Q: The target is a transglycosylase from Halobacillus, or one domain of it: MKVTCDDGCKKEFNIPNLISSYINDDVERTFFRCPACGQEYDSFYTNSQAREIRTQVNKLRSKSKLSDKEERKLRLYTDNLQAIMASLREEYGAR

The starting design is a 77-residue minibinder: QKVFDYKKNPIKFIKFVPFFLWLGGDSGSIKNERAKRAYNFAVDFLERFKNEEDVEDIDEEMFEEFYEVIEEFIKIQ

The predicted pose of the binder on its target:
């Protein structure tokens, strides 16, 4: 299936493999490029804090039963992760 | 929202699929039914793209639900 390069050359292309790379010592960017013109399309950014919180979220999600304390912790971690990733997108995102 | 644009050019939606895969891990661990459906949708959608399958048979309501979950989680305006 093809998409159109709306932000660049307007040509149709198949979405290529995703690229994940560090943009500095801490922040990792995941994106893909239009193969014809190189226009980049960002998916998301992470930093060390977000990656650690994601690990904790997944540990809690993997349990079949959570205590009330664990439910509250999962909610807090998820809210923190959302806030961190929104801030990263605002700081490093193109638009 | 811009739901009707996804079939013409799904690029605005597909770029968020990798984020849900990174976040979700194992779909069996997701307790929220709405979030679980969004995760399973993202997995299916990405597999269709990798296999060059079309998406014309996907229910528009599934795309709307996916977009709403994205907006809630990452606060897209």
């Amino acid at each position: 299936m093809k998409v159109t390069c709306d932000d660049g050359c307007k040509k149709e292309f198949n979405i290529p493999n995703l690229i994940s790379s560090y943009i500095n010592d801490d922040v990792e960017r995941t994106f893909f490029r239009c193969p014809a013109c190189g226009q980049e399309y960002d998916s998301f950014y992470t930093n060390s804090q977000a990656r650690e919180i994601r690990t904790q979220v997944n540990k809690l999600r993997s349990k079949s039963k959570l205590s009330d304390k664990e439910e509250r912790k999962l909610r807090l971690y998820t809210d923190n992760l959302q806030a961190i990733m929104a801030s990263l997108r605002e700081e490093y995102g193109a638009r | 929202q811009k739901v009707f644009d996804y079939k013409k050019n799904p690029i605005k939606f597909i770029k968020f699929v990798p984020f849900f895969l990174w976040l979700g891990g194992d779909s069996g661990s997701i307790k929220n039914e709405r979030a679980k459906r969004a995760y399973n949708f993202a997995v299916d959608f990405l597999e269709r793209f990798k296999n060059e399958e079309d998406v014309e048979d996907i229910d528009e309501e599934m795309f709307e639900e996916f977009y709403e979950v994205i907006e809630e989680f990452i606060k897209i305006q």

What does the site look like?

A: The target offers hydrophobic side chains on strands (Val3, Phe32, Tyr41, Phe44), loops (Met1, Ile15) and a helix (Leu81, Met85), along with positive charges such as Lys2, Arg61 and Arg89. All structures and binding effects here are computed, not measured. The starting binder has no reliably predicted placement.

Q: Is Lys15Phe+Leu23Phe likely to make the binder stickier toward the target?

A: No, likely less sticky than the start. Both edits put aromatic rings on the binder's first helix, but without a dependable pose, contacts cannot explain the loss.

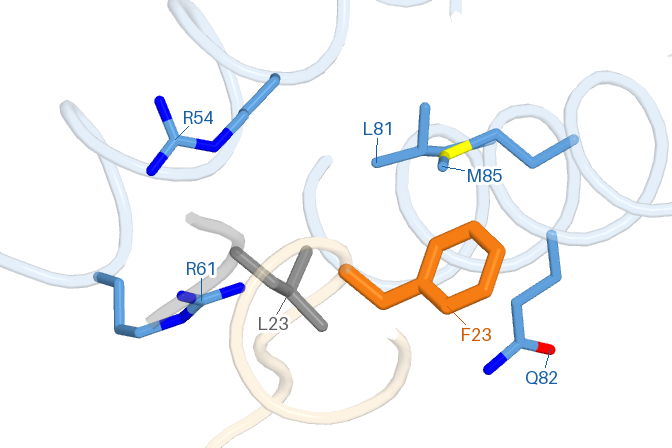
Leu23Phe, with the old side chain gray, the new one orange, and target residues including Arg61, Leu81 and Met85 blue. Only one of the repeated predictions is pictured each time, with dashes for its possible hydrogen bonds; only those that persist from model to model count as bonds in the text.

Q: Should the Pro10Ala+Glu53Asp mutant bind worse than the start?

A: Yes, it is predicted to. It removes a rigid proline from the first helix and shortens an acidic loop residue, and its placement stays uncertain.

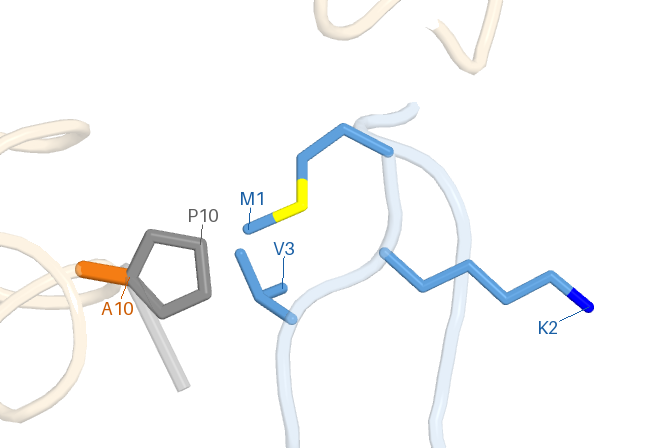
Pro10Ala with target Met1, Lys2 and Val3.

Q: Does Phe19Leu+Leu21Phe+Trp22Leu+Leu23Ile favor or disfavor binding?

A: It disfavors predicted binding. Reshaping this hydrophobic stretch of the first helix yields no trustworthy pose.

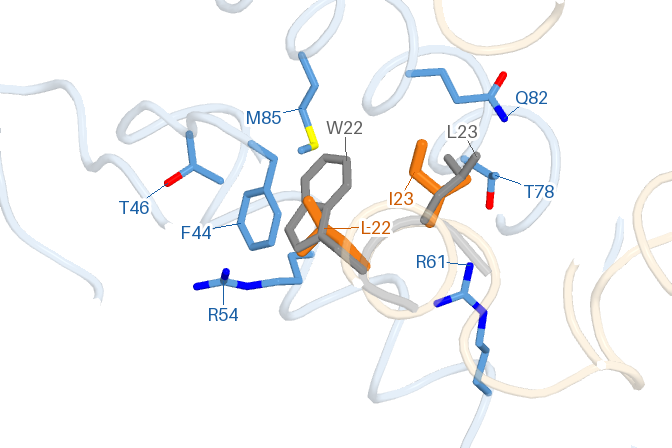
Trp22Leu+Leu23Ile with target Phe44, Arg54 and Met85.

Q: If Pro18Met+Trp22Leu+Gly24Gln+Phe73Gln were made, would binding suffer?

A: Yes, it is expected to. Replacing proline and glycine generally suits a helix, but the binder also loses aromatic rings from its first and third helices. No reliable contacts separate these effects.

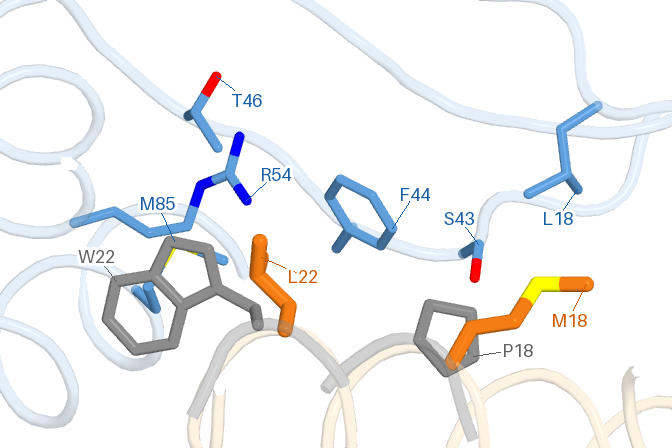
Pro18Met+Trp22Leu with target Leu18, Phe44 and Arg54.

Q: Assess whether Ile74Val damages binding.

A: It doesn't; modelled binding is about the same. Trimming a methyl group near the binder's tail leaves the pose unresolved, and the start remains the current lead.

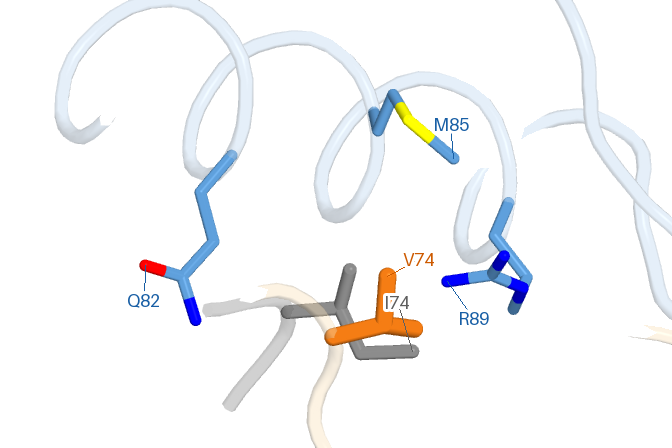
Ile74Val with target Gln82, Met85 and Arg89.

Q: With Phe19Gln+Trp22Lys+Leu23Ala+Phe49Leu, does the binder become less sticky?

A: Yes, in the prediction. The first two helices give up hydrophobic bulk, though no settled interface shows whether that is the cause.

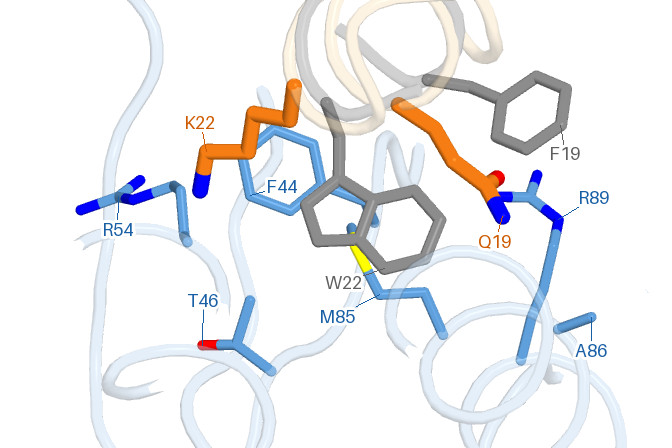
Phe19Gln+Trp22Lys with target Phe44, Met85 and Arg89.

Q: Is Phe19Glu+Ser29Lys likely to make it stickier?

A: Yes, it is predicted to be stickier, and it becomes the current lead. There is now a credible pose, in which Glu19 on the first helix lies against target Phe44 and Met85 and forms a salt bridge with target Arg89. Glutamate seems suited to this spot, offering a short hydrocarbon stem and a charged tip. The binder's loop residue Lys29 only grazes target Arg61, Lys63 and Ser64, but neither edit is tested alone.

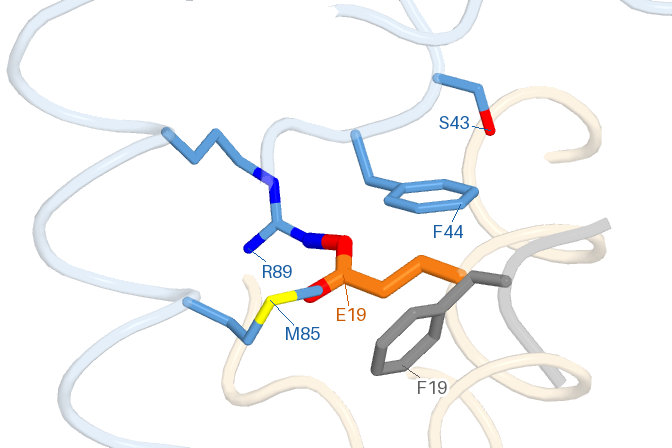
Phe19Glu with target Phe44, Met85 and Arg89.

Q: Should Ile11Leu+Lys31Gln+Phe49Leu+Glu52Lys bind worse than the current lead?

A: Yes, far worse by prediction, and the pose becomes uncertain. In the lead, binder Ile11 nestles among target Val3, Phe13, Phe32 and Tyr41, while binder Phe49 covers target Met1 and Ile15. Leucine may fit these patches less well. The binder's Glu52 also rests on target Asn14 and its Lys31 skims target Glu71, so no single edit can be blamed.

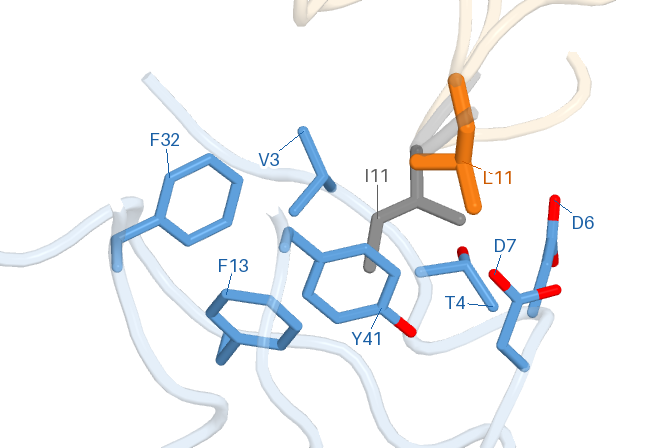
Ile11Leu with target Val3, Phe13, Phe32 and Tyr41.

Q: Comment on whether Ile11Lys+Lys29Arg+Phe45Tyr+Glu52Tyr favors binding.

A: It strongly disfavors computed binding, leaving no dependable placement. Lysine brings a charge to the hydrophobic patch that binder Ile11 occupies, which is plausibly costly. The binder's Phe45 and Glu52, which meet target Met1 and Asn14 respectively, change too.

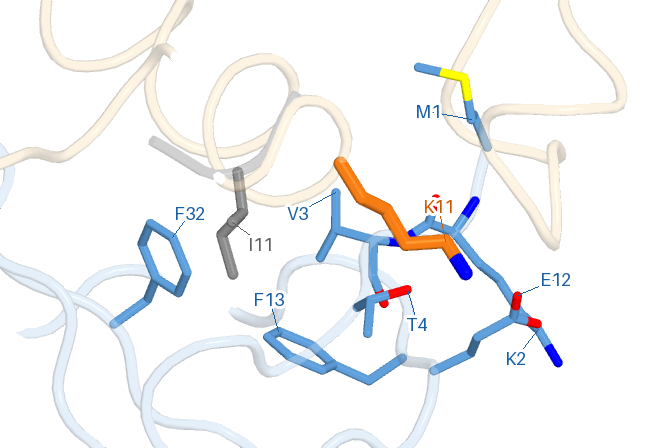
Ile11Lys with target Val3, Phe13 and Phe32.

Q: Would binding suffer with Glu19Asp+Phe49Trp?

A: Yes, a large loss is predicted, with no clear pose. Aspartate keeps the charge but may be too short to reach target Arg89, and tryptophan may be too bulky against target Met1 and Ile15.

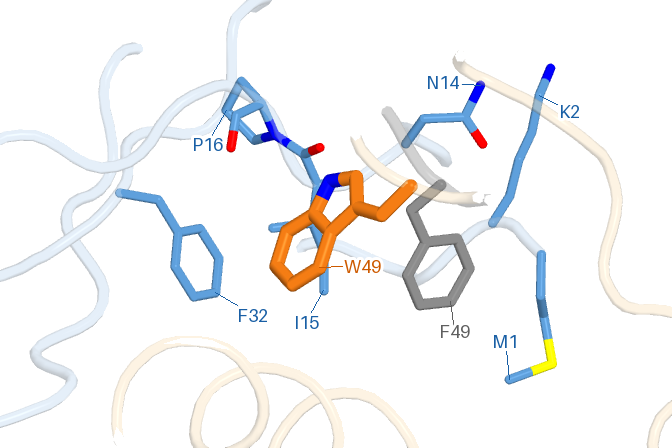
Phe49Trp with target Met1, Asn14 and Ile15.

Q: Does Glu19Asp+Gly25Leu+Lys31Glu+Phe45Met damage binding?

A: It does; modelled binding falls steeply and the pose is again unreliable. The recurrence of Glu19Asp hints that reach matters. However, this mutant also enlarges a loop glycine near target Arg61, puts an acid near target Glu71 and takes a ring away from target Met1.

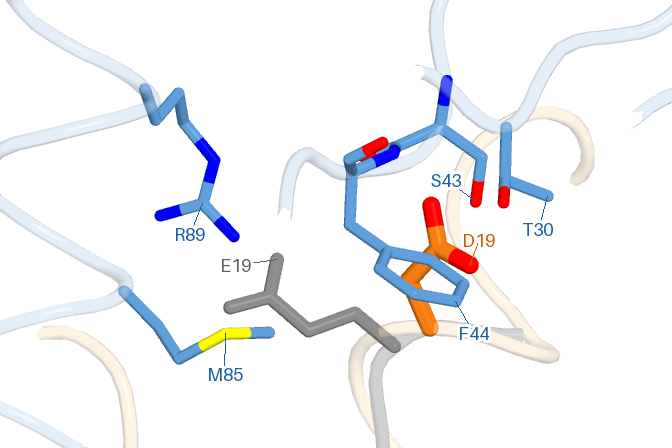
Glu19Asp with target Phe44, Met85 and Arg89.

Q: Does Lys15Ala+Val55Leu leave the binder less sticky?

A: Yes, it is expected to be less sticky. Binder Lys15 lies along target Phe32 and Asp42; alanine loses both contacts and keeps only the backbone hydrogen bond to target Ser43. Either residue at binder position 55 touches target Met1, so losing the long lysine is the likelier explanation.

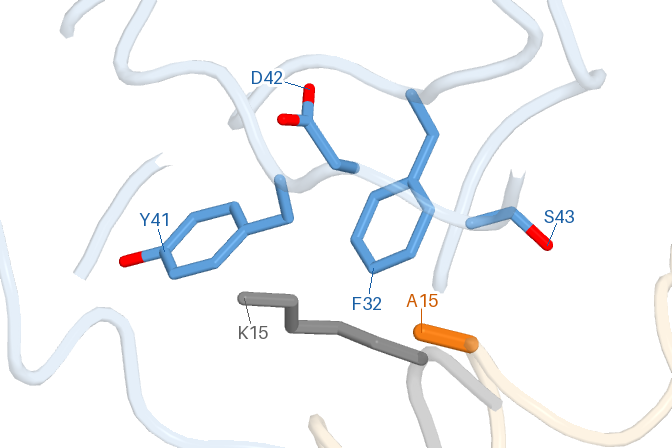
Lys15Ala with target Phe32, Asp42 and Ser43.

Q: Is Pro10Glu+Lys12Ile+Pro18Gly+Glu53Phe likely to make it stickier?

A: No, predicted binding weakens and the pose shifts. Binder position 10 keeps target Val3 but loses Met1, and glycine at 18 scarcely reaches target Leu18, Ser43 and Phe44, where proline sits snugly. The binder's new Ile12 and Phe53 find no steady partner. Fresh contacts from its Ile14 and Arg37 apparently fail to repay the lost packing.

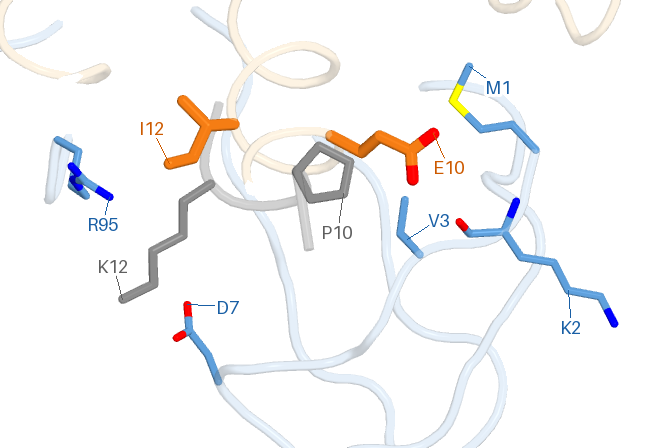
Pro10Glu+Lys12Ile with target Met1, Lys2 and Val3.

Q: Should Gly24Met bind worse than the current lead?

A: No, it is predicted to bind better, and it is carried forward. At the end of the first helix, glycine's backbone hydrogen bond to target Arg61 gives way to methionine resting against that arginine, whose long stem can suit a nonpolar partner. Elsewhere some packing is lost, but binder Lys31 reaches target Ser62 and binder Phe49 gains backbone hydrogen bonds to target Asn14 and Ile15. The benefit may thus be partly indirect.

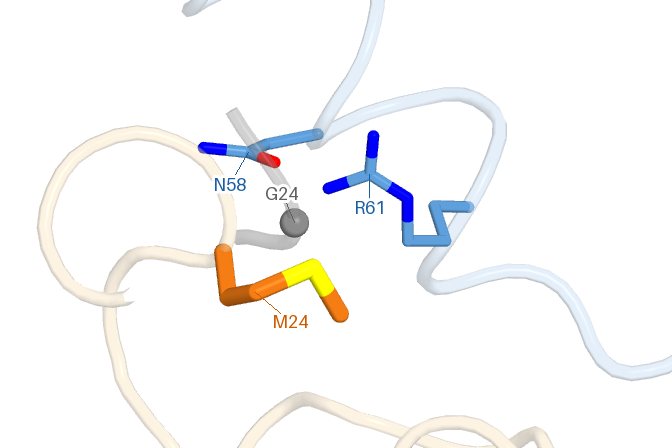
Gly24Met with target Asn58 and Arg61.

Q: Does Phe16Tyr+Pro18Ala+Ala35Glu+Val55Leu favor or disfavor binding?

A: It favors computed binding and becomes the current lead. On the second helix, Glu35 forms a salt bridge with target Arg61, where alanine has no lasting contact. Binder position 18 trades target Leu18 for Phe44, while positions 16 and 55 keep target Arg89 and Met1 respectively. Binder Lys15 also moves from target Phe32 onto Asp42 and Ser43. The new charge pair is a plausible contributor, but the credit belongs to the set.

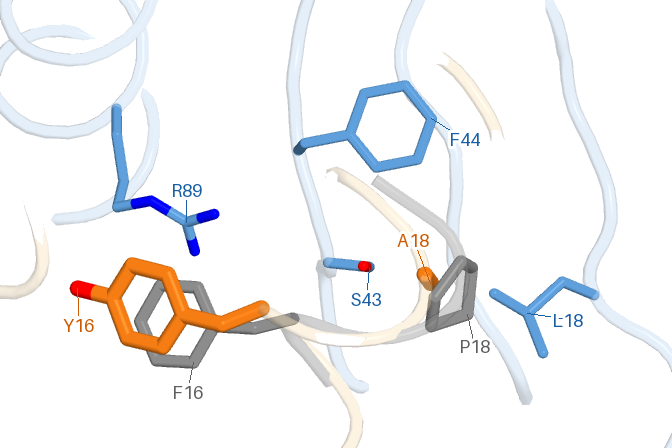
Phe16Tyr+Pro18Ala with target Leu18, Phe44 and Arg89.

Q: If Leu23Trp+Phe49Leu+Glu52Tyr+Glu53Ser were made, would binding suffer?

A: Yes, modelled binding suffers. Tryptophan spreads beyond target Leu81 to Thr78 and Gln82, but leucine at binder position 49 loses target Val3 and the hydrogen bonds to Asn14 and Ile15. Tyrosine replaces a salt bridge to target Lys2 with packing, while serine preserves a backbone bond to target Met1. The losses seem to outweigh the added surface.

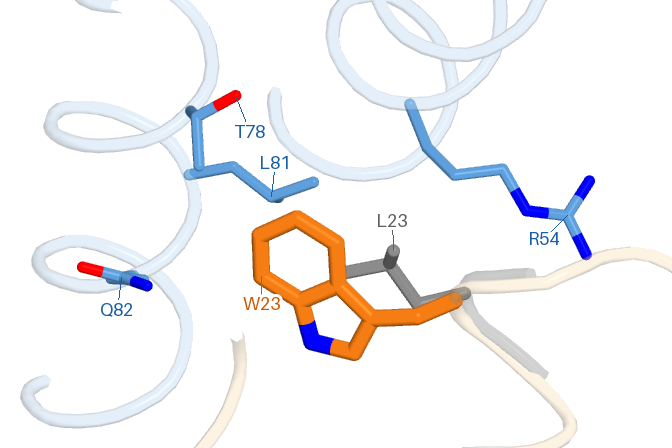
Leu23Trp with target Thr78, Leu81 and Gln82.

Q: Assess whether Pro10Lys+Glu52Gly damages binding.

A: It does; predicted binding drops. Both new residues pick up target Met1, but the salt bridge to target Lys2 disappears, as do some backbone hydrogen bonds from binder Phe49 and Asn51. Glycine may loosen this loop as well as removing its charge.

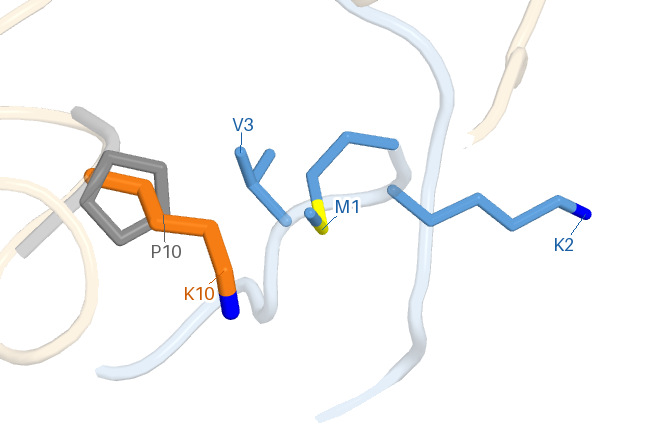
Pro10Lys with target Met1, Lys2 and Val3.

Q: With Glu19Ala+Glu53Met+Glu72Gln+Lys75Pro, does the binder become less sticky?

A: Yes, it is computed to be far less sticky. Alanine still touches target Phe44 but loses Met85 and the Arg89 salt bridge, probably a major cost. Binder positions 53 and 72 keep their contacts, position 75 moves from target Ala86 to Gln82, and binder Lys15 loses its hydrogen bond to target Ser43.

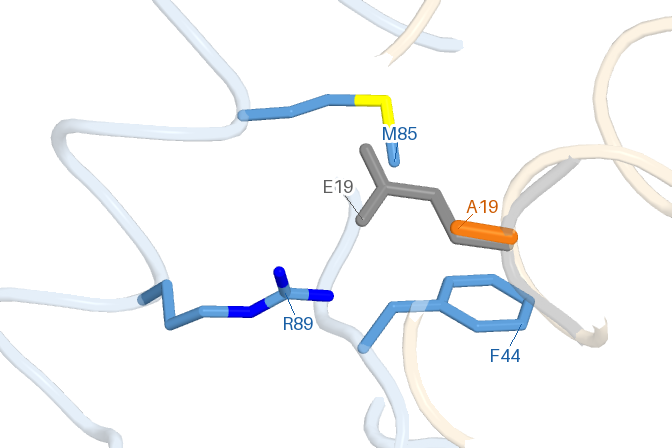
Glu19Ala with target Phe44, Met85 and Arg89.

Q: Which design comes out best?

A: The one carrying Phe16Tyr+Pro18Ala+Phe19Glu+Gly24Met+Ser29Lys+Ala35Glu+Val55Leu. It is predicted to bind far better than the start, with a confidently modelled interface. Its sequence is: QKVFDYKKNPIKFIKYVAEFLWLMGDSGKIKNEREKRAYNFAVDFLERFKNEEDLEDIDEEMFEEFYEVIEEFIKIQ

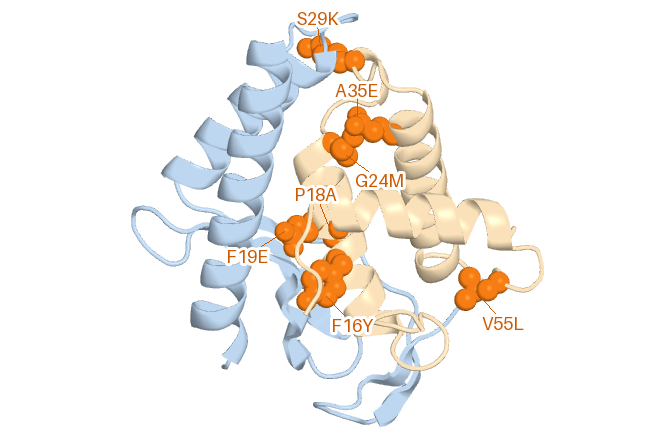
The final complex, with the target pale blue, the binder pale orange and side chains that differ from the start as orange spheres.

Q: What does this target want from a binder?

A: The predictions favor acids that reach its positive charges: binder Glu19 to target Arg89, Glu35 to target Arg61 and Glu52 to target Lys2. They also favor methionine over glycine at binder position 24, beside target Arg61, the only gain traced to a single edit.

Around these, they favor closely fitted packing. The binder's Ile11 sits on target Val3, Phe32 and Tyr41, its Phe49 on target Met1, Val3 and Ile15, and its Trp22 across target Phe44, Arg54 and Met85. A long Lys15 follows the target strand from Tyr41 to Ser43, and the binder's backbone around positions 48 to 53 hydrogen-bonds to target Met1, Asn14 and Ile15.

They argue against shortening the binder's Glu19 or Lys15, reshaping or charging Ile11, resizing Phe49, removing the acid at 52, and adding hydrophobic groups that find no partner. Each of these cautions is inferred from mutants with several edits.